# Side-chain swaps in an antibody Fv against a bacterial short subunit dehydrogenase

The target is a bacterial short subunit dehydrogenase.

Target sequence: MPTIAIVGAGPRLGLSIAKVFGRNGFSVALVARTQDKLDRLAVELGESGIDAAGFAADIMDRPPLIAAFTGIKERFGTIDVLEFSPAPHNPVPGITMTGPPPPPPSAPGC

Starting Fv, with VH and VL each numbered sequentially: VH: QVQLVQSGAEVKKPGASVKVSCKASGYGVERLSIHWVRQAPGQGLEWMGRISLNDGETKYAPRLQDRVTMTRDTSTSTVYMELSSLRSEDTAVYYCASEMTIGYYWGQGTTVTVSS VL: DVVMTQSPLSLPVTLGQPASISCKSSQSLSKYLAKLLLNWFQQRPGQSPRRLIYQVSRRDPGVPDRFSGSGSGTDFTLKISRVEAEDVGVYYCLQLVNGLRLFGQGTRLEIK

This is the structural model for those sequences.
């Protein structure tokens, strides 16, 4: 089962990304500082039939962030897509993919 | 509001196999992972493994991996747990369950009795 | 081999009194990881199990606030602040480890 991890997940952009991937068969892992907010987002996604869970961590604090990614793998098995949503005053994070690359977009020839 | 409904009780002889079904119903069930957990009489819970309804991927408990097989039928949103080479100690109630943040949903249980 | 050990295995309690159930993992996890992977379940007589607590301390919807969870590393505790008659049953911890789900052996709570 493919999994997206959304780091910096919030009620607007993060939730929108989660819904798009969730509707396409992804499990959704939400990473942000506040567990209560993550739980509420996970409940909302679950009411839409999307398997989602929150993993509280601060992106600027490496030990809990590493634990969050390990926890995601234990809960969902894999991390196939990683989405970062950085704060304005933080270093720009990279986007990291695990697993096979996505297929190229198909151009319908006909 | 996911519901999990299991097949009926089974009586088997040692050395036989048993196949228990678990049908998921509700919104979005095609994306669930279904766990199997058993409970021998008077004993605790033992996790047997899981299967994804989405892609059929499985993980088995090491103690059972040589005897357990889990499969799915996506057209009916049903998973199956098959346990082979049955022994008397496999007598138990077998549960299917789904792990979600909004809830942990359980089937009603299936009693499997292994007796000579 | 990771083993989850519960104590006590049998817990008689007077109505209205507190109860405490311990769960110990044979594998040490970092304090950050441990708090993401430990769950508590209740099984009332004749019923399927029910999750009470996830991620060490997070109550499931509808679980009374008299249930609380705590712990880190290898040591975890479920507390009931005031035991009620409906709390009779067997309590299990569960830890997610290396792709597996490992139950403790259970603690039977009874009213004395």
């Amino acid at each position: 089962m493919p999994t997206i991890a959304i780091v910096g997940a919030g009620p607007r952009l993060g939730l929108s990304i989660a819904k798009v991937f969730g509707r396409n068969g992804f499990s959704v892992a939400l990473v942000a500082r506040t567990q209560d907010k993550l739980d509420r987002l996970a409940v909302e996604l679950g009411e839409s039939g999307i398997d989602a869970a929150g993993f509280a961590a601060d992106i600027m604090d490496r030990p809990p962030l590493i634990a969050a990614f390990t926890g995601i793998k234990e809960r969902f098995g894999t991390i196939d897509v990683l989405e970062f949503s950085p704060a304005p005053h933080n270093p720009v994070p990279g986007i990291t993919m695990t697993g096979p690359p996505p297929p190229p977009p198909s151009a319908p020839g006909c | 509001q996911v519901q999990l409904v299991q097949s009926g009780a089974e009586v088997k002889k040692p050395g036989a196999s048993v196949k228990v079904s678990c049908k998921a119903s509700g919104y979005g069930v095609e994306r669930l992972s279904i766990h199997w957990v058993r409970q021998a009489p008077g004993q605790g819970l033992e996790w047997m493994g899981r299967i994804s309804l989405n892609d059929g991927e499985t993980k088995y408990a090491p103690r059972l991996q040589d005897r357990v097989t889990m499969t799915r039928d996506t057209s009916t949103s049903t998973v199956y747990m098959e346990l082979s080479s049955l022994r008397s100690e496999d007598t138990a109630v077998y549960y299917c369950a789904s792990e979600m943040t909004i809830g942990y949903y359980w089937g009603q249980g299936t009693t499997v009795t292994v007796s000579s | 081999d990771v083993v989850m050990t519960q104590s006590p295995l049998s817990l008689p309690v007077t109505l209205g009194q507190p109860a405490s159930i311990s769960c110990k993992s044979s594998q040490s996890l970092s304090k950050y990881l441990a708090k993401l992977l430990l769950n508590w379940f209740q099984q009332r007589p004749g019923q399927s199990p029910r999750r009470l607590i996830y991620q060490v301390s997070r109550r499931d919807p509808g679980v009374p606030d008299r249930f609380s969870g705590s712990g880190s590393g290898t040591d975890f505790t479920l507390k009931i602040s005031r035991v009620e008659a409906e709390d009779v049953g067997v309590y299990y911890c569960l830890q997610l480890v290396n792709g597996l789900r490992l139950f403790g052996q259970g603690t039977r709570l009874e009213i004395k």

All structures and effects on binding described here are computed predictions, and none is measured.

1. The first step applies VL L36Y to the starting design, whose CDR-L1 leucine rests against target Phe55. Due to this swap, the interaction is predicted to be reinforced, and the variant becomes the reference. Tyr36 keeps Phe55, reaches the target's helical Ala67, Ala68 and Gly71, and joins VL Lys35 in hydrogen bonding to the target Ala56 backbone. Such small residues leave room for a flat ring, which probably covers them better than leucine can.

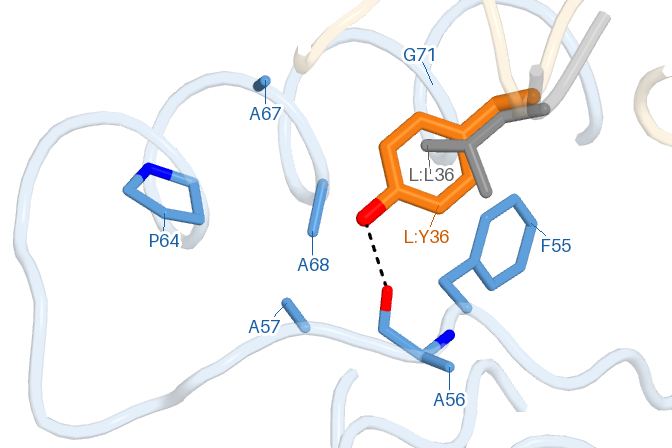
VL L36Y beside target Phe55, Ala56, Ala67, Ala68 and Gly71, with the old side chain gray, the new one orange and target residues blue. Only one of the repeated predictions is pictured each time, with dashes for its possible hydrogen bonds; only those that persist from model to model count as bonds in the text.

2. This step combines VH E57I, VL Y32F and VL Y36I. VH Glu57 grazes target Met1, VL Tyr32 lies against target Pro63 and Pro64, and Tyr36 covers the patch just described. With these swaps present, the binder's hold is expected to loosen greatly. Ile57 and Phe32 preserve the old contacts, but Ile36 gives up target Ala67 and Ala68, and the bonds to Ala56 disappear. Losing the ring is the likeliest cause, although it is not isolated.

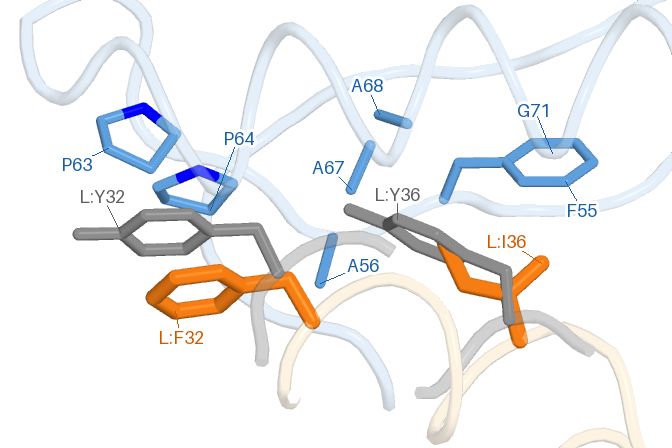
VL Y36I and Y32F with target Phe55, Pro63, Pro64 and Ala67.

3. Next come VH E57R, VL L33I and VL R58E. Besides the light Glu57 contact, these involve VL Leu33, against target Ala67 and Thr70, and VL Arg58, which meets target Gln35 and forms salt bridges with Asp36 and Asp39. According to the prediction, the variant binds worse than the reference. Arg57 remains marginal, Ile33 loses Thr70, and Glu58 puts negative charge beside the aspartates. Repulsion in place of attraction plausibly accounts for much of the decline.

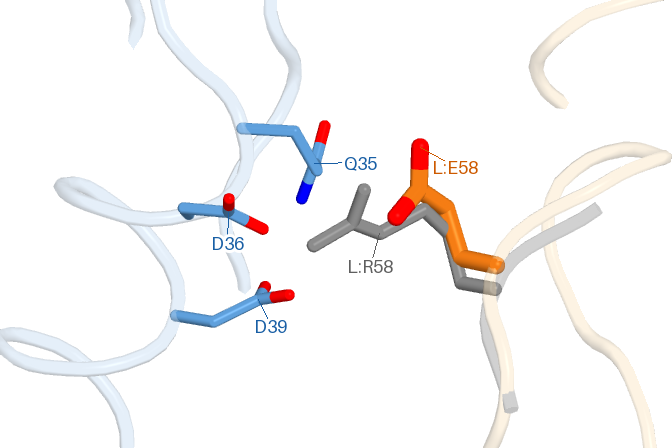
VL R58E with target Gln35, Asp36 and Asp39.

4. VH R31N replaces a CDR-H1 arginine that hydrogen bonds to the backbone of target Gly49. The modelled interaction is essentially undisturbed, and the reference stays. Asparagine makes the same bond, suggesting that arginine's length and charge are dispensable here.

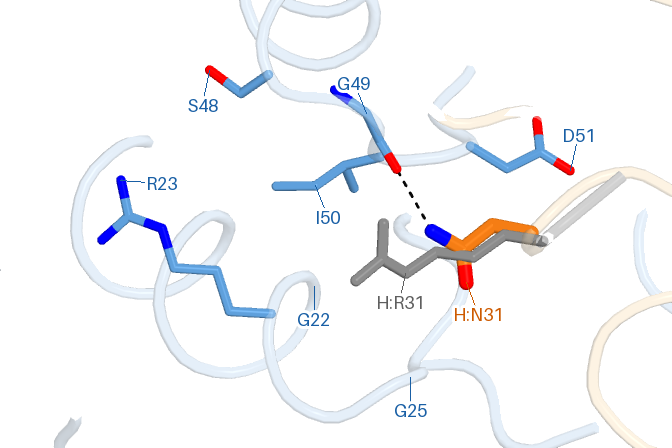
VH R31N near target Gly25, Ser48 and Gly49.

5. This step joins VH D55T, VH T101A and VL L96F. VH Asp55 bonds to the target Met1 backbone, VH Thr101 touches target Ala42 and bonds to the Ala52 backbone, and VL Leu96 lies against target Glu74 and Arg75. Provided these swaps are present, the hold is predicted to loosen. Thr55 and Ala101 retain packing without their hydrogen bonds, while Phe96 loses Arg75. Any of these losses could contribute.

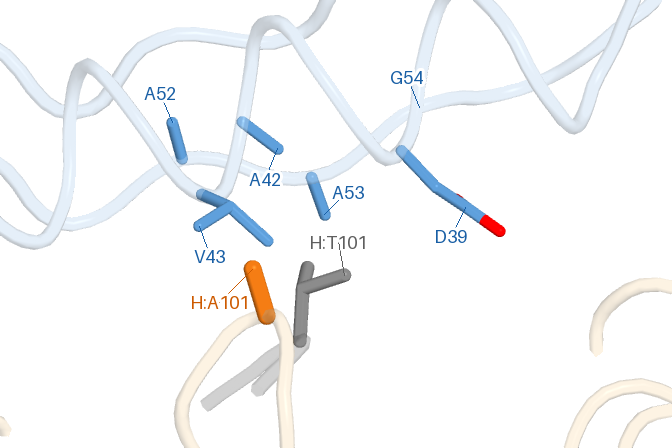
VH T101A near target Ala42 and Ala52.

6. VH R31N is tried again, now with VH T101S and VL V97L. Arg31 and Thr101 have the contacts given above, and VL Val97 only brushes target Glu74. The variant is predicted to bind better than the reference and replaces it. Ser101 keeps the Ala52 bond and adds one to the target Ala42 backbone, while Asn31 loses its bond and Leu97 stays peripheral. Since R31N alone is neutral, the smaller hydroxyl-bearing serine is a reasonable, though unproven, source of the gain.

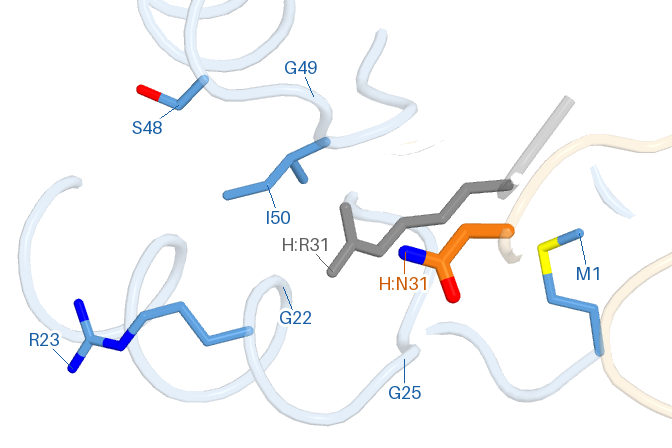
VH R31N near target Met1, Gly22, Gly25 and Gly49.

7. VH M100F changes a CDR-H3 methionine that only skims target Gly46, Gly49, Ile50, Asp51 and Arg75. Due to this swap, the computed interaction is reinforced, and the variant becomes the reference. Phe100 settles against Gly46 and the Gly49–Asp51 loop, probably because a rigid ring lies well on the backbone that glycines expose. Nearby contacts rearrange: the VH Ser101 backbone now bonds to target Asp51 and Arg75, while the Ser101–Ala52 bond, the VH Glu99 backbone bond to Arg75 and the VH Ile102 contact with Gly46 are lost.

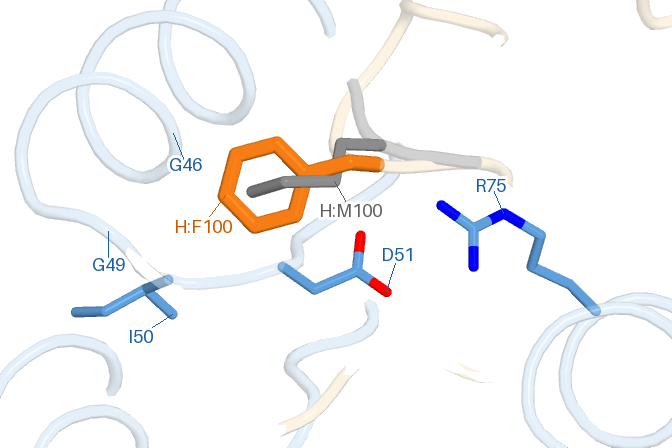
VH M100F with target Gly46, Gly49, Ile50 and Asp51.

8. VL L33Y, K35Y and G99T are made together. Leu33 touches target Ala67 and Thr70, Lys35 bonds to the target Ala56 backbone, and the Gly99 backbone bonds to target Glu74. With these swaps, the hold is expected to loosen. Tyr33 and Thr99 maintain their contacts, whereas Tyr35 finds no stable partner. The missing lysine bond may be responsible, although added bulk elsewhere could also matter.

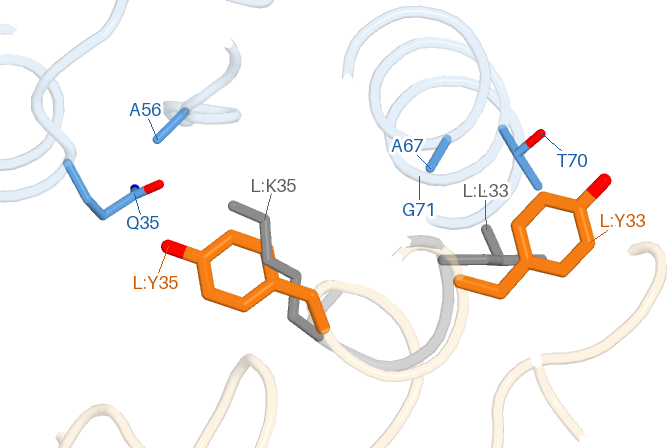
VL L33Y and K35Y near target Ala56, Ala67 and Thr70.

9. VL Y54R replaces a framework tyrosine that hydrogen bonds to target Asp39. According to the prediction, this variant binds far worse than the reference. It has no reliable placement on the target, so its contacts cannot explain the result. Arginine might seem suited to an aspartate, but VL Arg58 already pairs with Asp39, and the site may need tyrosine's shape more than another charge.

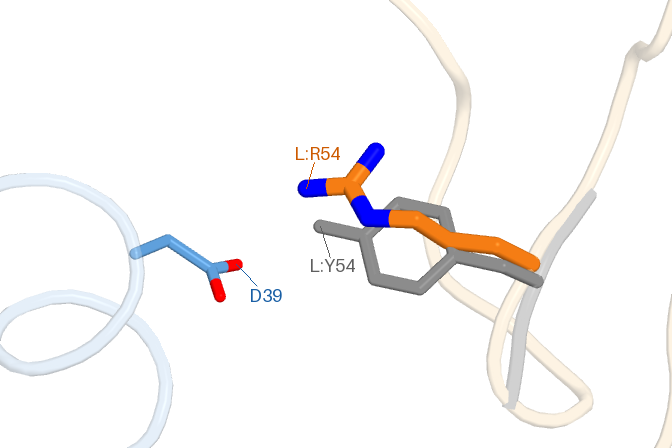
VL Y54R, laid onto the reference pose, with target Asp39.

10. VL Y36F removes the hydroxyl through which Tyr36 bonds to the target Ala56 backbone. The predicted interaction is largely undisturbed, and tyrosine is kept. Phe36 lacks that bond but still covers target Phe55, Ala67, Ala68 and Gly71. The benefit in step 1 therefore seems to come mainly from the ring.

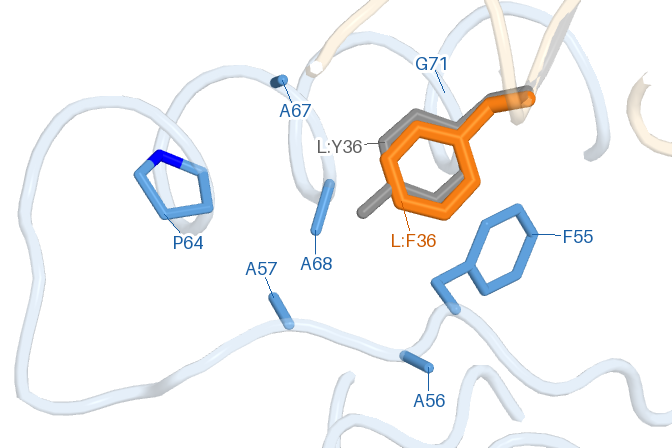
VL Y36F with target Phe55, Ala56, Ala67, Ala68 and Gly71.

11. VL N98S alters a CDR-L3 residue whose backbone bonds to target Glu74. Provided serine is present, the binder's grip is expected to hold about as before, and the reference is unchanged. The bond persists, presumably because it does not involve the side chain.

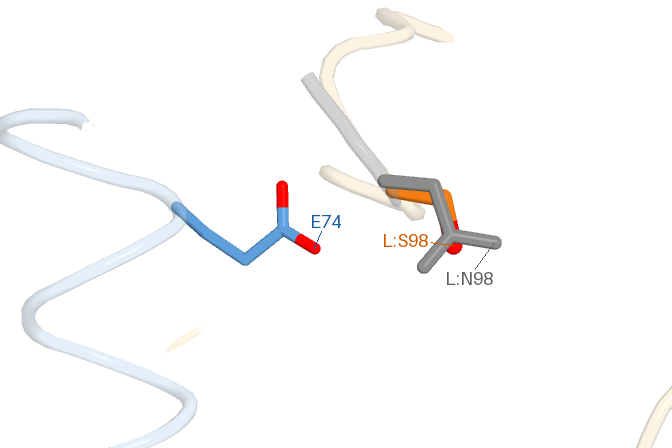
VL N98S with target Glu74.

12. VL L37E exchanges a CDR-L1 leucine that leans on target Glu74. The variant is predicted to bind worse than the reference. Glu37 still reaches Glu74, but the neighboring carboxylates probably repel each other where leucine offered neutral packing.

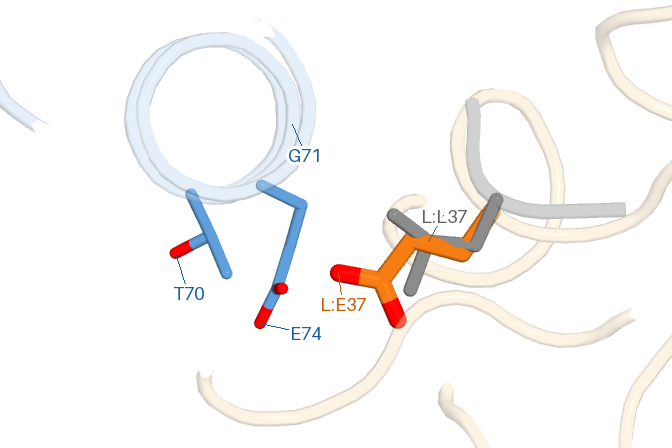
VL L37E with target Thr70, Gly71 and Glu74.

13. This step combines VH S52G, VH F100M and VL R58N. VH Ser52 grazes target Met1, Phe100 covers the target loop around Ile50, and Arg58 pairs with target Asp36 and Asp39. Due to these swaps, the computed interaction is severely undermined. No dependable pose emerges. Reversing step 7 probably contributes, and asparagine cannot form salt bridges, but the effects cannot be separated.

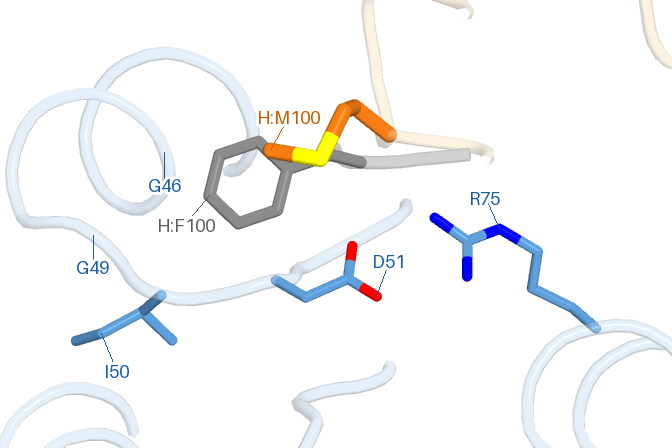
VH F100M, laid onto the reference pose, with target Gly46, Gly49, Ile50 and Asp51.

14. VH N31Q accompanies VL K31D and VL L97V. VH Asn31 now rests on target Gly25, VL Lys31 has no lasting target contact, and Leu97 brushes target Glu74. With these swaps present, the hold is predicted to loosen sharply. The variant cannot be placed with confidence, and the modest contacts involved do not explain so large a loss.

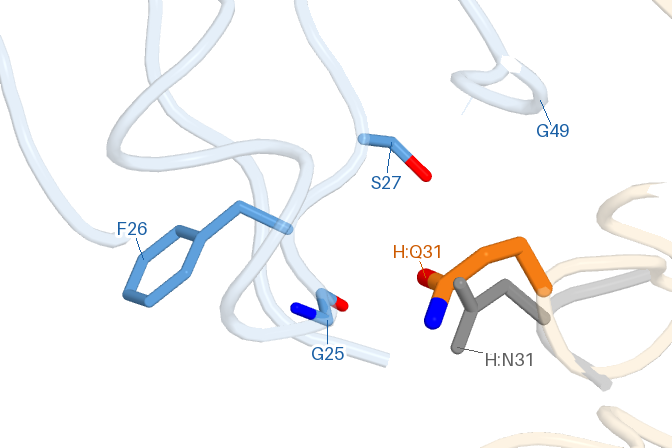
VH N31Q, laid onto the reference pose, near target Gly25 and Gly49.

15. VH F100A and I102N are combined with VL G99H. Phe100 lies on the target's Gly49–Asp51 loop, Ile102 touches target Asp39 and Val43, and the Gly99 backbone bonds to target Glu74. According to the prediction, binding is far worse than for the reference. The pose is uncertain, but stripping hydrophobic bulk from CDR-H3 is a plausible cause, and a contribution from histidine cannot be excluded.

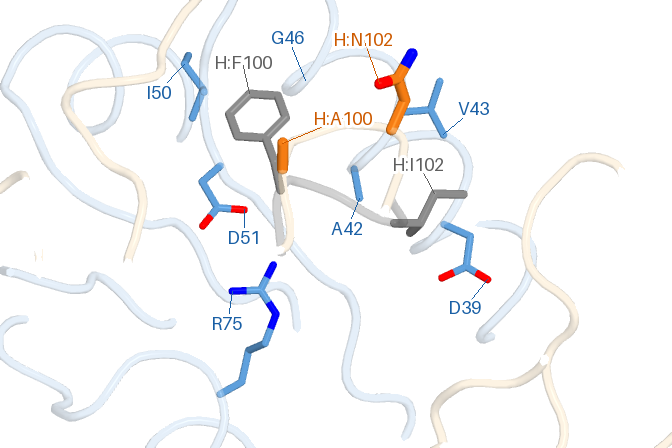
VH F100A and I102N, laid onto the reference pose, near target Asp39, Val43, Gly46 and Ile50.

16. VL Y32I, L33N and Y36W change CDR-L1 residues that together cover target Phe55, Pro63, Pro64, Ala67, Ala68, Thr70 and Gly71. Due to these swaps, the predicted interaction is strongly undermined. Ile32 leaves the prolines, Asn33 only skims Ala67, and Trp36 touches Ala56 but no longer Ala67. The Ala56 hydrogen bonds also vanish. Reduced coverage of the helix probably matters, but tryptophan's own effect is unresolved.

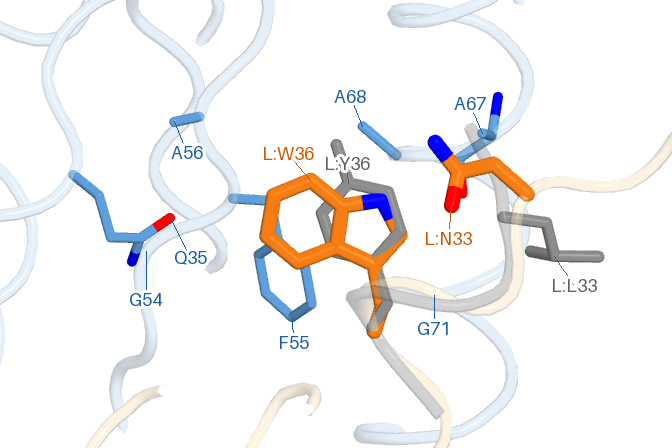
VL Y36W and L33N with target Phe55, Ala56, Ala67 and Gly71.

The best design overall is the reference from step 7, carrying VH R31N, M100F and T101S with VL L36Y and V97L. It has a confidently modelled interface and is predicted to bind far better than the starting Fv.

Final design: VH: QVQLVQSGAEVKKPGASVKVSCKASGYGVENLSIHWVRQAPGQGLEWMGRISLNDGETKYAPRLQDRVTMTRDTSTSTVYMELSSLRSEDTAVYYCASEFSIGYYWGQGTTVTVSS VL: DVVMTQSPLSLPVTLGQPASISCKSSQSLSKYLAKYLLNWFQQRPGQSPRRLIYQVSRRDPGVPDRFSGSGSGTDFTLKISRVEAEDVGVYYCLQLLNGLRLFGQGTRLEIK

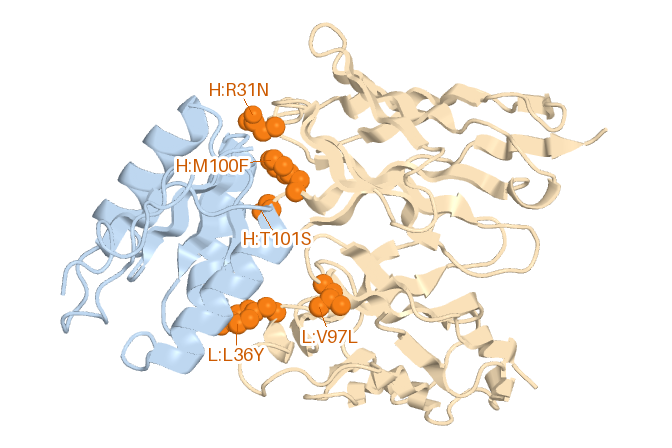
The final complex, with the target pale blue, the binder pale orange and side chains that differ from the start as orange spheres.

Against this target, the predictions most clearly favor aromatic rings over surfaces rich in glycine or alanine: tyrosine or phenylalanine at VL 36, against target Phe55 and the Ala67–Gly71 helix, and phenylalanine at VH 100, against target Gly46 to Asp51. They also favor tyrosine at VL 54 beside target Asp39, and neutral leucine at VL 37 beside target Glu74.

Evidence from combined swaps, which is less certain, supports arginine at VL 58 for the target's aspartates, lysine at VL 35 and a small hydroxyl side chain at VH 101. It also supports an aromatic residue at VL 32 and hydrophobic ones at VL 33 and VH 102. VH 31 accepts arginine or asparagine, and VL 98 accepts asparagine or serine. The predictions disfavor acidic side chains facing target Asp36, Asp39 or Glu74, arginine at VL 54, and loss of the ring at VL 36 or VH 100.